Q: The target is a DNA-binding helix-turn-helix protein from Leptospira, possibly just one domain of it.

Target sequence: MTHIHQVDISIPGESGKWKENMAIKKETIDRAIERRQHCLDTSESDRLLLIDYIREFVDSKRGNQRLLTNASGVPESRISNLIRGTGRPPGIESIVALAKIIQNLHKE

Starting antibody Fv, with heavy (HC) and light (LC) chains each numbered sequentially: VH: QVQLQESGPGLVKPSETLSLTCTVSGSSLSYLVIHWVRQPPGKGLEGLGVIDVIGSADYNSALMSRVTISKDNSKSQVSLKMSSLTAADTAVYYCARRGLNGGIDVWGQGTTVTVSS VL: DIQMTQSPSSLSASLGDRVTISCSASQGISKYLNWYQQKPDGTVKLLIYYASTLQSGVPSRFSGSGSGTDYTLTISSLQPEDIATYYCQQNDGEHTTFGGGTKLEIK

The two are predicted to dock like this:
């Protein structure tokens, strides 16, 4: 029953065109909801997993924290706070970026 | 593979704000570290700042009150803004990518900015 | 900010000479030191990173060394295409900094 996709549909006077497109956009909306719900359901477990991955890299060899800083530009103090769970919690996008950098470092 | 292109006005007036854009292609900006570097005529390279993979910027302390670096990953664009321009800000401005090894290995062609009354 | 002092500011040498350029940091930088070449047309190229590691595609006549505060770039046998200005750059602080440059000419 939820076909809300286009923000500008809130403009009065265009309702007829909006309704004629709802069936096509329903499948698009349903898939968007499904993807977002999956992200919500896995968000905390993925965050904890990726933080553990970053911590393992930093702890596995002396100098790896500085290597990660140089590759990512993220200061050592911010990486320390992330892996210790102190300070302002970073967003998931930040954690993903650091994890991806670590993956790329392993390839080299 | 990664390519960088600076864009912005070539001539600006003193006291105005410089606004430059670095457009990134060939790789996702969300995993890149981008520097802004300038070179006044006949002088050396001067780092202005760097924006990290998280979108946090770090600045040359002599310029940090006047410089802002930001990015929009969805547009693959990095922005430089510099306020309170003087003739001393006349330079070629580069954006450049820091590689995984920590070296700045991809440079834009540079854009010339002249600050003149 | 970590200041980088580069010497000499200019240098003239003959083809085939061994050329050494120095870079000194205001505090220890743990080998996080890069070298760049800027050709007369303005093109900038990474030569060396982490004090001594050659960037891919850079001729082996270039080498880097140093630790702590003192670093050097060496060209073992100067070639005509090495006419350029050379910069060191530290990458071990919150604010990355370049040296003042060394303009290399061939006499």
């Amino acid at each position: 029953m939820t076909h809300i996709h286009q923000v500008d549909i809130s403009i009065p006077g265009e309702s007829g065109k909006w309704k004629e497109n709802m069936a096509i956009k329903k499948e698009t909306i349903d898939r968007a909801i499904e993807r977002r719900q999956h992200c919500l359901d896995t968000s905390e477990s993925d965050r904890l997993l990726l933080i553990d991955y970053i911590r393992e890299f930093v702890d596995s060899k002396r100098g790896n924290q500085r290597l990660l800083t140089n590759a990512s530009g993220v200061p050592e103090s911010r990486i320390s706070n992330l892996i210790r769970g102190t300070g302002r919690p970073p967003g998931i996008e930040s954690i993903v970026a650091l994890a991806k950098i670590i993956q790329n470092l392993h390839k080299e | 593979q990664v390519q960088l292109q600076e864009s912005g006005p070539g001539l600006v007036k003193p006291s105005e704000t410089l606004s430059l854009t670095c457009t990134v292609s060939g790789s996702s900006l969300s995993y890149l570290v981008i520097h802004w570097v300038r070179q006044p005529p006949g002088k050396g390279l001067e780092g202005l700042g760097v924006i990290d993979v998280i979108g946090s910027a770090d600045y040359n302390s002599a310029l940090m009150s006047r410089v802002t670096i930001s990015k929009d990953n969805s547009k693959s664009q990095v922005s430089l803004k510099m306020s309170s321009l003087t003739a001393a800000d006349t330079a070629v401005y580069y954006c450049a990518r820091r590689g995984l090894n920590g070296g700045i290995d991809v440079w834009g062609q540079g854009t010339t900015v002249t600050v003149s009354s | 900010d970590i200041q980088m002092t580069q010497s000499p500011s200019s240098l003239s040498a003959s083809l085939g000479d061994r050329v050494t350029i120095s870079c000194s940091a205001s505090q220890g930088i743990s080998k996080y030191l890069n070298w760049y070449q800027q050709k007369p047309d303005g093109t900038v190229k990474l030569l060396i990173y982490y004090a001594s590691t050659l960037q891919s595609g850079v001729p082996s006549r270039f080498s880097g060394s140093g630790s702590g505060t003192d670093y050097t770039l060496t060209i073992s046998s100067l070639q005509p295409e090495d006419i350029a200005t050379y910069y060191c750059q530290q990458n071990d602080g919150e604010h990355t900094t370049f040296g003042g440059g060394t303009k290399l000419e061939i006499k």

A: Every structure and binding outcome discussed here is computed rather than measured.

Q: HC Asp52 rests against target Gly73 and Val74. What does HC p.Asp52Ser do?

A: It is expected to enhance affinity and becomes the current lead. Serine keeps both contacts, while HC Val53 gains target Ile101 and LC Gly93 forms a backbone hydrogen bond with target Asn70. A small, neutral side chain probably suits this uncharged loop better than a carboxylate, which is costly to strip of water.

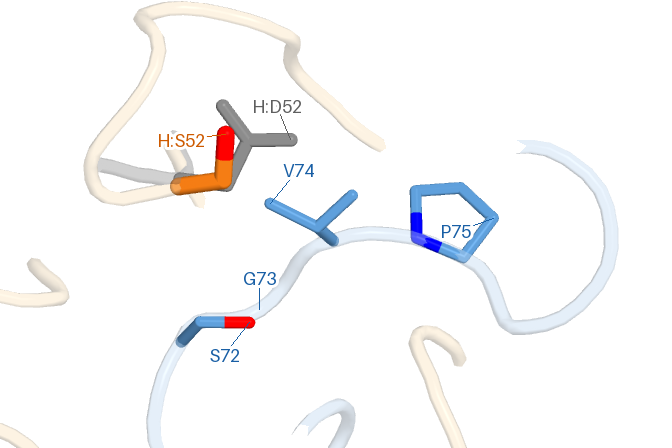
HC p.Asp52Ser beside target Ser72, Gly73, Val74 and Pro75, with the old side chain gray, the new one orange and the target's residues blue. Dashes in these pictures mark polar contacts in a single prediction; the text counts only contacts that most of the models share.

Q: HC Ser30 grazes target Ala97, and HC Ile54 packs against target Val74, Arg78 and Ser94. What about HC p.Ser30Ala/p.Ile54Phe?

A: The calculation favors this mutant, and both mutations enter the current lead. HC Ala30 still only brushes Ala97, but HC Phe54 adds target Pro90 and Leu98 to the existing contacts. The ring plausibly fills a largely nonpolar pocket more completely, though this pair alone cannot assign credit.

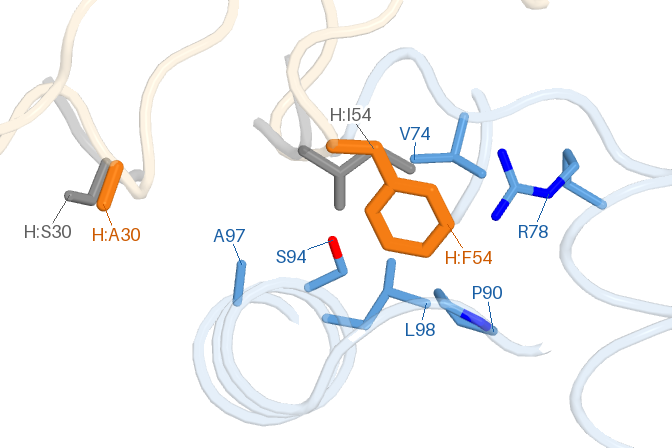
HC p.Ser30Ala/p.Ile54Phe with target Val74, Arg78, Pro90, Ser94, Ala97 and Leu98.

Q: LC Tyr32 lies against target Arg66 and Asn70. How does LC p.Tyr32Asp fare?

A: It is expected to reduce affinity sharply, and no reliable binding pose emerges. Aspartate could in principle pair with arginine, but a broad ring to pack against this helix appears to matter more.

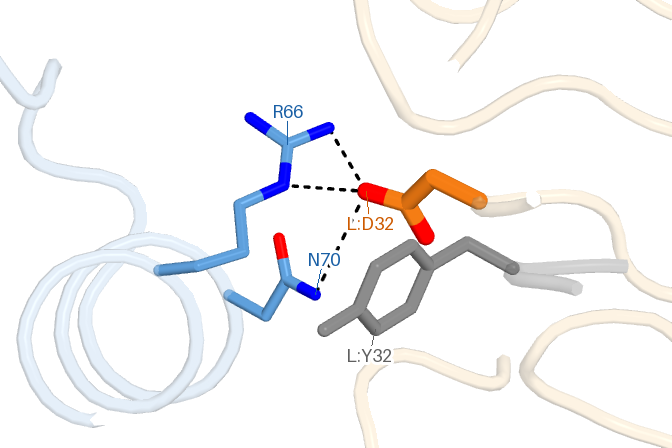
LC p.Tyr32Asp with target Arg66 and Asn70.

Q: LC Asp92 forms a salt bridge with target Arg66. What happens with LC p.Asp92Tyr?

A: Predicted affinity is essentially unchanged, so the current lead stays. Tyrosine packs against Arg66 and makes a backbone hydrogen bond to it, which may offset the lost charge pair.

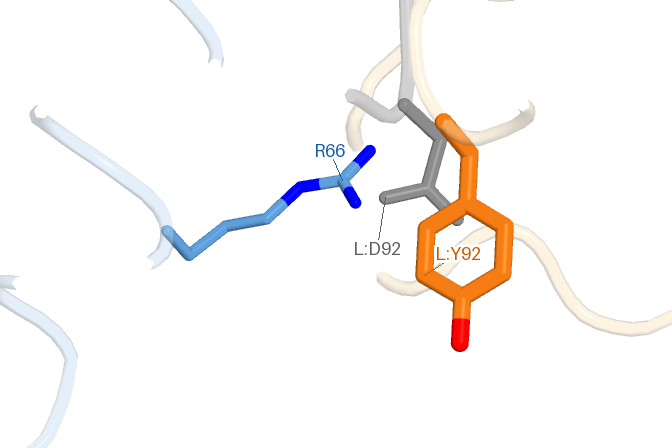
LC p.Asp92Tyr with target Arg66.

Q: HC Ser52 touches target Gly73 and Val74, HC Phe54 occupies its pocket, and LC Glu94 meets target Pro75. What about HC p.Ser52Tyr/p.Phe54Leu with LC p.Glu94Asp?

A: The calculation strongly disfavors the combination and cannot place it with confidence. Tyrosine may crowd the target loop and leucine may underfill the pocket, but the three effects cannot be separated.

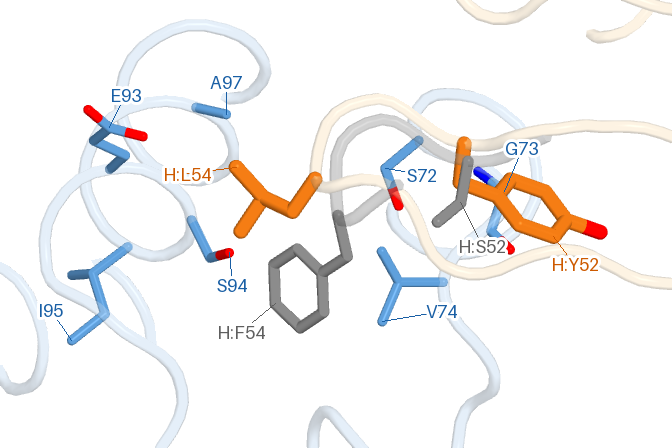
HC p.Ser52Tyr/p.Phe54Leu laid onto the current lead's pose, with target Ser72 to Val74, Glu93 to Ile95, and Ala97.

Q: Returning to LC Tyr32, against target Arg66 and Asn70, what does LC p.Tyr32Trp do?

A: The calculation rates it about level with the current lead, which is retained. Tryptophan keeps both contacts and also reaches target Leu67. Either aromatic ring seems to serve here, with no evident reward for the extra surface.

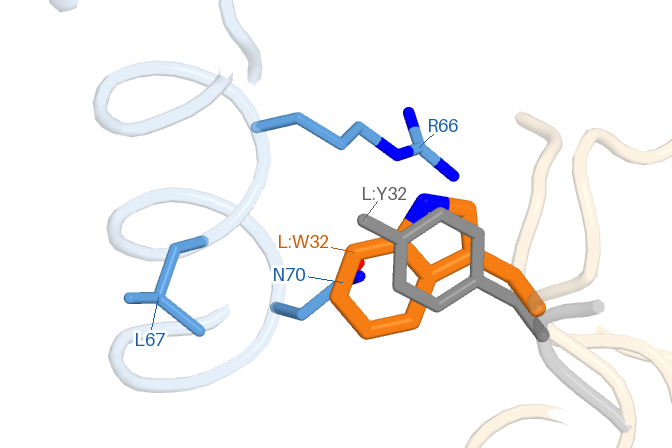
LC p.Tyr32Trp with target Arg66, Leu67 and Asn70.

Q: HC Val53 shares a backbone hydrogen bond with target Ser72 and packs on it, Ala97 and Ile101. HC Phe54 sits in its pocket, and HC Leu100 meets target Ile101, Asn104 and Glu108. How does HC p.Val53Tyr/p.Phe54Gln/p.Leu100Phe compare?

A: A large reduction in affinity is expected, with no dependable pose. Two aliphatic side chains grow into rings while the pocket residue turns polar, and any of these could disrupt the fit.

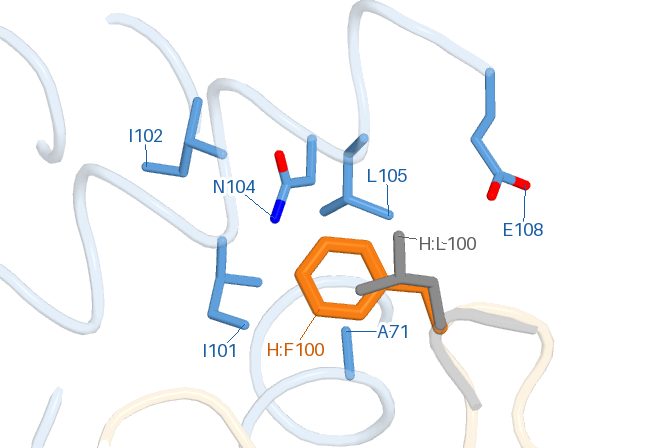
HC p.Leu100Phe laid onto the current lead's pose, with target Ala71, Ile101, Ile102, Asn104, Leu105 and Glu108.

Q: HC Phe54 contacts target Val74, Arg78, Pro90, Ser94 and Leu98, while LC Glu94 touches target Pro75. What about HC p.Phe54Tyr with LC p.Glu94Tyr?

A: This mutant is heavily disfavored by the calculation. Both tyrosines keep their predecessors' partners, so the contacts do not explain it. Burying a hydroxyl in the pocket could be costly, but the LC mutation may equally be responsible.

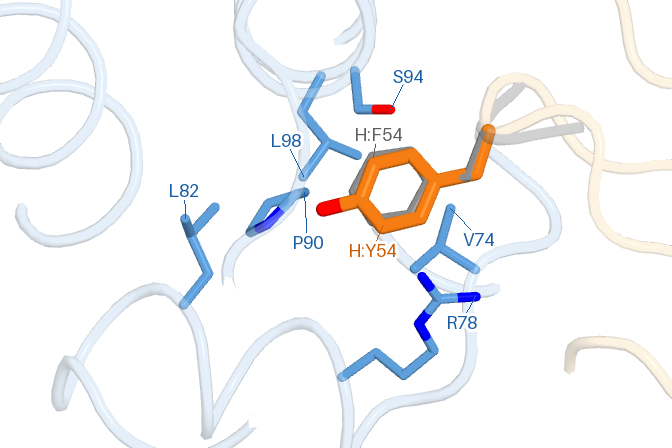
HC p.Phe54Tyr with target Val74, Arg78, Leu82, Pro90, Ser94 and Leu98.

Q: LC Ser30 hydrogen-bonds to target Arg66. What is the effect of LC p.Ser30Arg?

A: It is expected to reduce affinity greatly. The new arginine forms a salt bridge with target Glu76, and LC Asn91 gains a backbone hydrogen bond to Arg66. However, the serine's bond is gone and a positive charge now sits close to Arg66, which probably outweighs those gains.

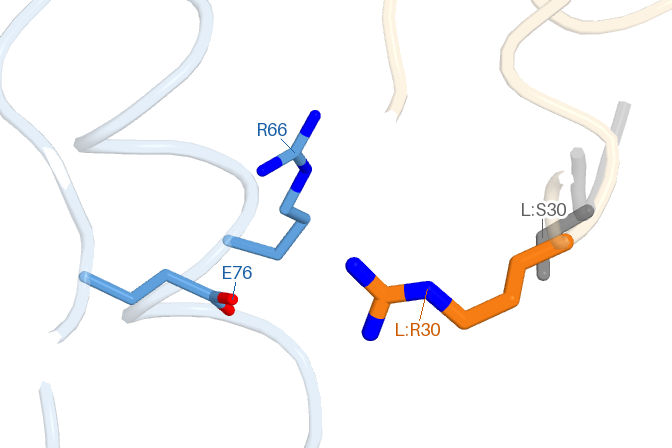
LC p.Ser30Arg with target Arg66 and Glu76.

Q: HC Asn101 has no consistent target contact, LC Asp92 pairs with target Arg66, and LC Gly93 skims target Asn70. What about HC p.Asn101Arg with LC p.Asp92Tyr/p.Gly93Lys?

A: Enhanced affinity is expected, and all three mutations join the current lead. HC Arg101 packs on target Leu67 and forms a salt bridge with target Glu108. LC Tyr92 and LC Asn91 make backbone hydrogen bonds to Arg66, LC Lys93 finds no lasting partner, and LC Tyr32 loses Asn70. Since LC p.Asp92Tyr alone was neutral, the arginine is a plausible source of the gain, though it is not isolated.

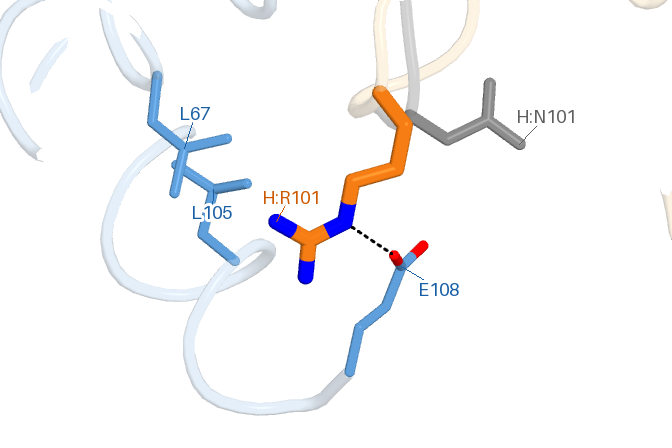
HC p.Asn101Arg with target Leu67, Leu105 and Glu108.

Q: HC Tyr31 packs on target Ala97 and Lys100, HC Leu100 now lies on target Asn104, Leu105 and Glu108, and LC Tyr92 bonds to target Arg66. How does HC p.Tyr31Ser/p.Leu100Val with LC p.Tyr92Asn fare?

A: The calculation disfavors it by a wide margin. HC Ser31 loses Ala97, HC Val100 loses Glu108, and both LC backbone bonds to Arg66 disappear. New hydrogen bonds, from HC Asn73 to target Glu93 and from HC Arg101 to the target Leu105 backbone, apparently cannot compensate for shrinking three side chains.

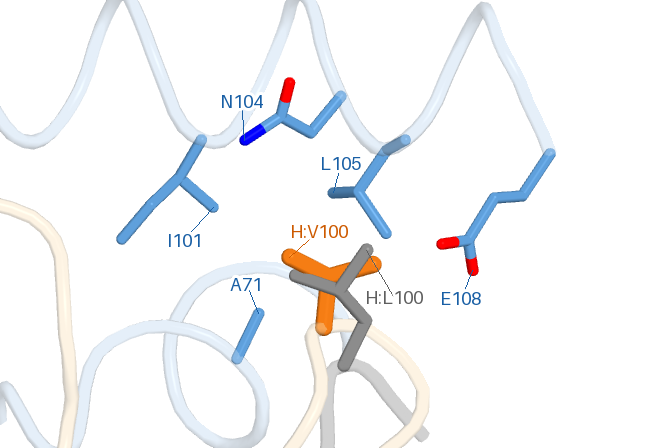
HC p.Leu100Val with target Ala71, Ile101, Asn104, Leu105 and Glu108.

Q: HC Phe54 still spans target Val74, Arg78, Pro90, Ser94 and Leu98. What does the reversion HC p.Phe54Ile do?

A: It is expected to reduce affinity. Isoleucine loses Pro90 and Leu98, and HC Leu100 slips off target Leu105, although the LC picks up contacts with target Asn70 and Gly73. This single mutation supports the idea that phenylalanine contributes through its longer reach into the pocket.

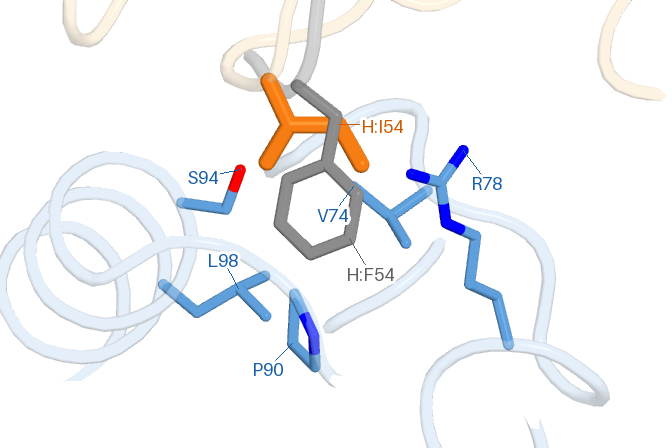
HC p.Phe54Ile with target Val74, Arg78, Pro90, Ser94 and Leu98.

Q: HC Val33 packs on target Ser72, and HC Arg101 engages target Leu67 and Glu108. What about HC p.Val33Ala/p.Arg101Met?

A: The pair is disfavored by the calculation. Alanine only brushes target Ala71, Ser72 and Gly73. Methionine touches Glu108 but cannot form a salt bridge, and it loses Leu67. Looser packing, the missing charge or both could account for the result.

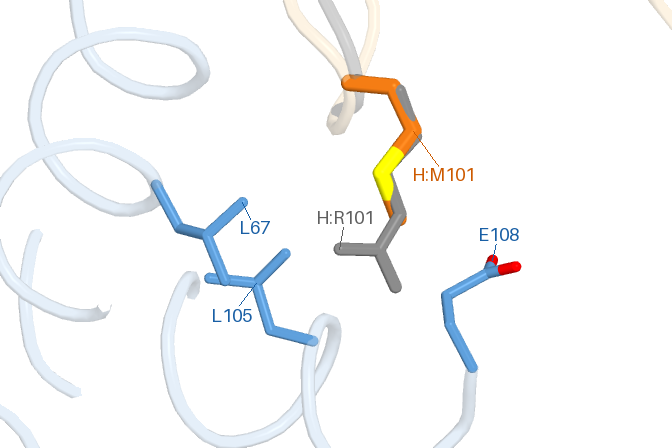
HC p.Arg101Met with target Leu67, Leu105 and Glu108.

Q: With HC Phe54 in the pocket between target Val74, Pro90 and Leu98, what happens with HC p.Phe54His?

A: Affinity is expected to be much reduced. Histidine keeps target Val74, Ser94 and Leu98 and hydrogen-bonds to the Ser94 backbone, but loses Arg78 and Pro90. Its smaller, polar ring seems a poor match for a site that prefers nonpolar bulk.

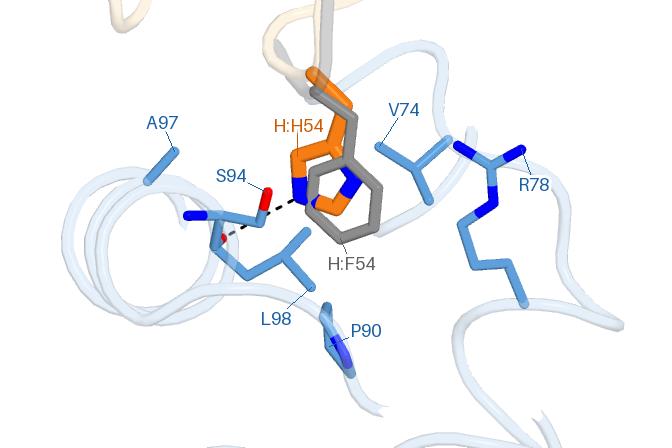
HC p.Phe54His with target Val74, Arg78, Pro90, Ser94, Ala97 and Leu98.

Q: HC Ser52 now touches target Gly73, and LC Asn91 makes a backbone hydrogen bond to target Arg66. How about HC p.Ser52Leu with LC p.Asn91Ile?

A: This is strongly disfavored, and the calculation finds no convincing pose. Both mutants with a bulky residue at HC position 52 behave this way, suggesting limited room, although each carries other mutations.

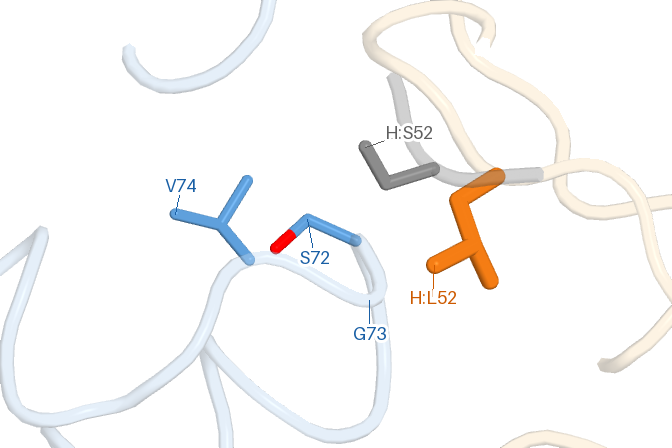
HC p.Ser52Leu with target Ser72, Gly73 and Val74.

Q: HC Leu100 rests on target Asn104, Leu105 and Glu108. What does HC p.Leu100Tyr do?

A: The calculation disfavors it. Tyrosine loses Glu108 but adds target Ala71, Ile101 and a hydrogen bond to Asn104, and the LC gains packing on target Arg66 and Asn70. These contacts do not explain the decline; leucine's shape may simply fit better.

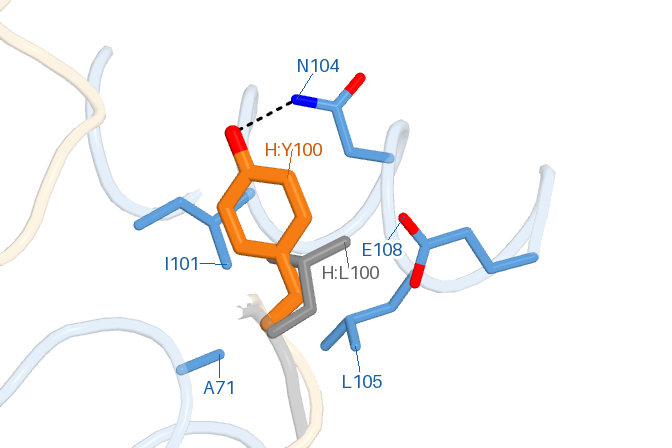
HC p.Leu100Tyr with target Ala71, Ile101, Asn104, Leu105 and Glu108.

Q: HC Ala30 lightly touches target Ala97, as HC Gly99 does target Asn70. What about HC p.Ala30Leu/p.Gly99Tyr?

A: It is expected to reduce affinity substantially. Leucine packs on target Glu93 and Ala97, while tyrosine merely grazes target Asn104 and Glu108. The LC gains some packing, and the backbone bond of LC Asn91 moves from target Arg66 to Asn70. Replacing glycine may distort CDR-H3, but the cause is unresolved.

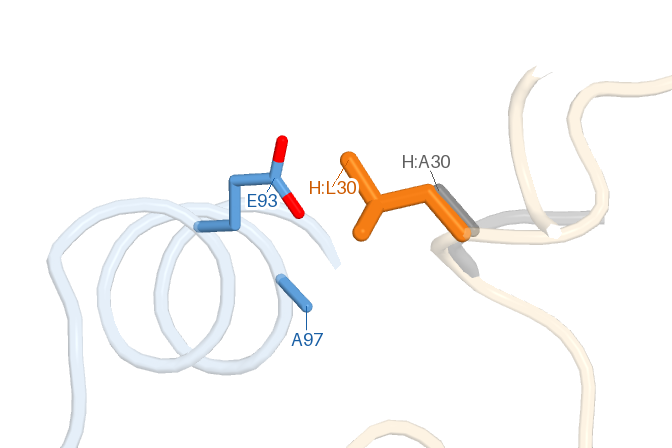
HC p.Ala30Leu with target Glu93 and Ala97.

Q: Which design is best overall?

A: The current lead, carrying HC p.Ser30Ala/p.Asp52Ser/p.Ile54Phe/p.Asn101Arg and LC p.Asp92Tyr/p.Gly93Lys. The calculation strongly favors it over the starting Fv and models its interface with confidence.

Its sequence is: VH: QVQLQESGPGLVKPSETLSLTCTVSGSSLAYLVIHWVRQPPGKGLEGLGVISVFGSADYNSALMSRVTISKDNSKSQVSLKMSSLTAADTAVYYCARRGLRGGIDVWGQGTTVTVSS VL: DIQMTQSPSSLSASLGDRVTISCSASQGISKYLNWYQQKPDGTVKLLIYYASTLQSGVPSRFSGSGSGTDYTLTISSLQPEDIATYYCQQNYKEHTTFGGGTKLEIK

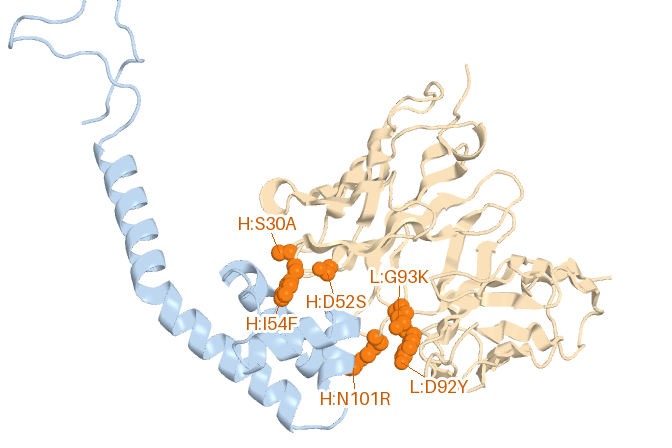
The whole final complex, with the target pale blue, the binder pale orange and side chains that differ from the start as orange spheres.

Q: What does this target want from a binder?

A: The predictions favor phenylalanine at HC 54, filling the pocket formed by target Val74, Arg78, Pro90, Ser94 and Leu98. Beside it, they favor a small, neutral residue at HC 52 against target Gly73. The lead also keeps HC Val33 and HC Val53 on target Ser72, HC Tyr31 on target Ala97 and Lys100, and HC Arg98 bonded to the target Asn70 backbone, though none of these is varied alone.

At the target's C-terminal end, the preferred design has leucine at HC 100 and arginine at HC 101, paired with target Glu108. Around target Arg66, the predictions favor an aromatic ring at LC 32 and accept either aspartate or tyrosine at LC 92.

They argue against smaller or polar residues at HC 54, aspartate at LC 32, tyrosine at HC 100, a positive charge at LC 30 and, less certainly, bulk at HC 52. Extra contacts alone are no guarantee of better predicted affinity.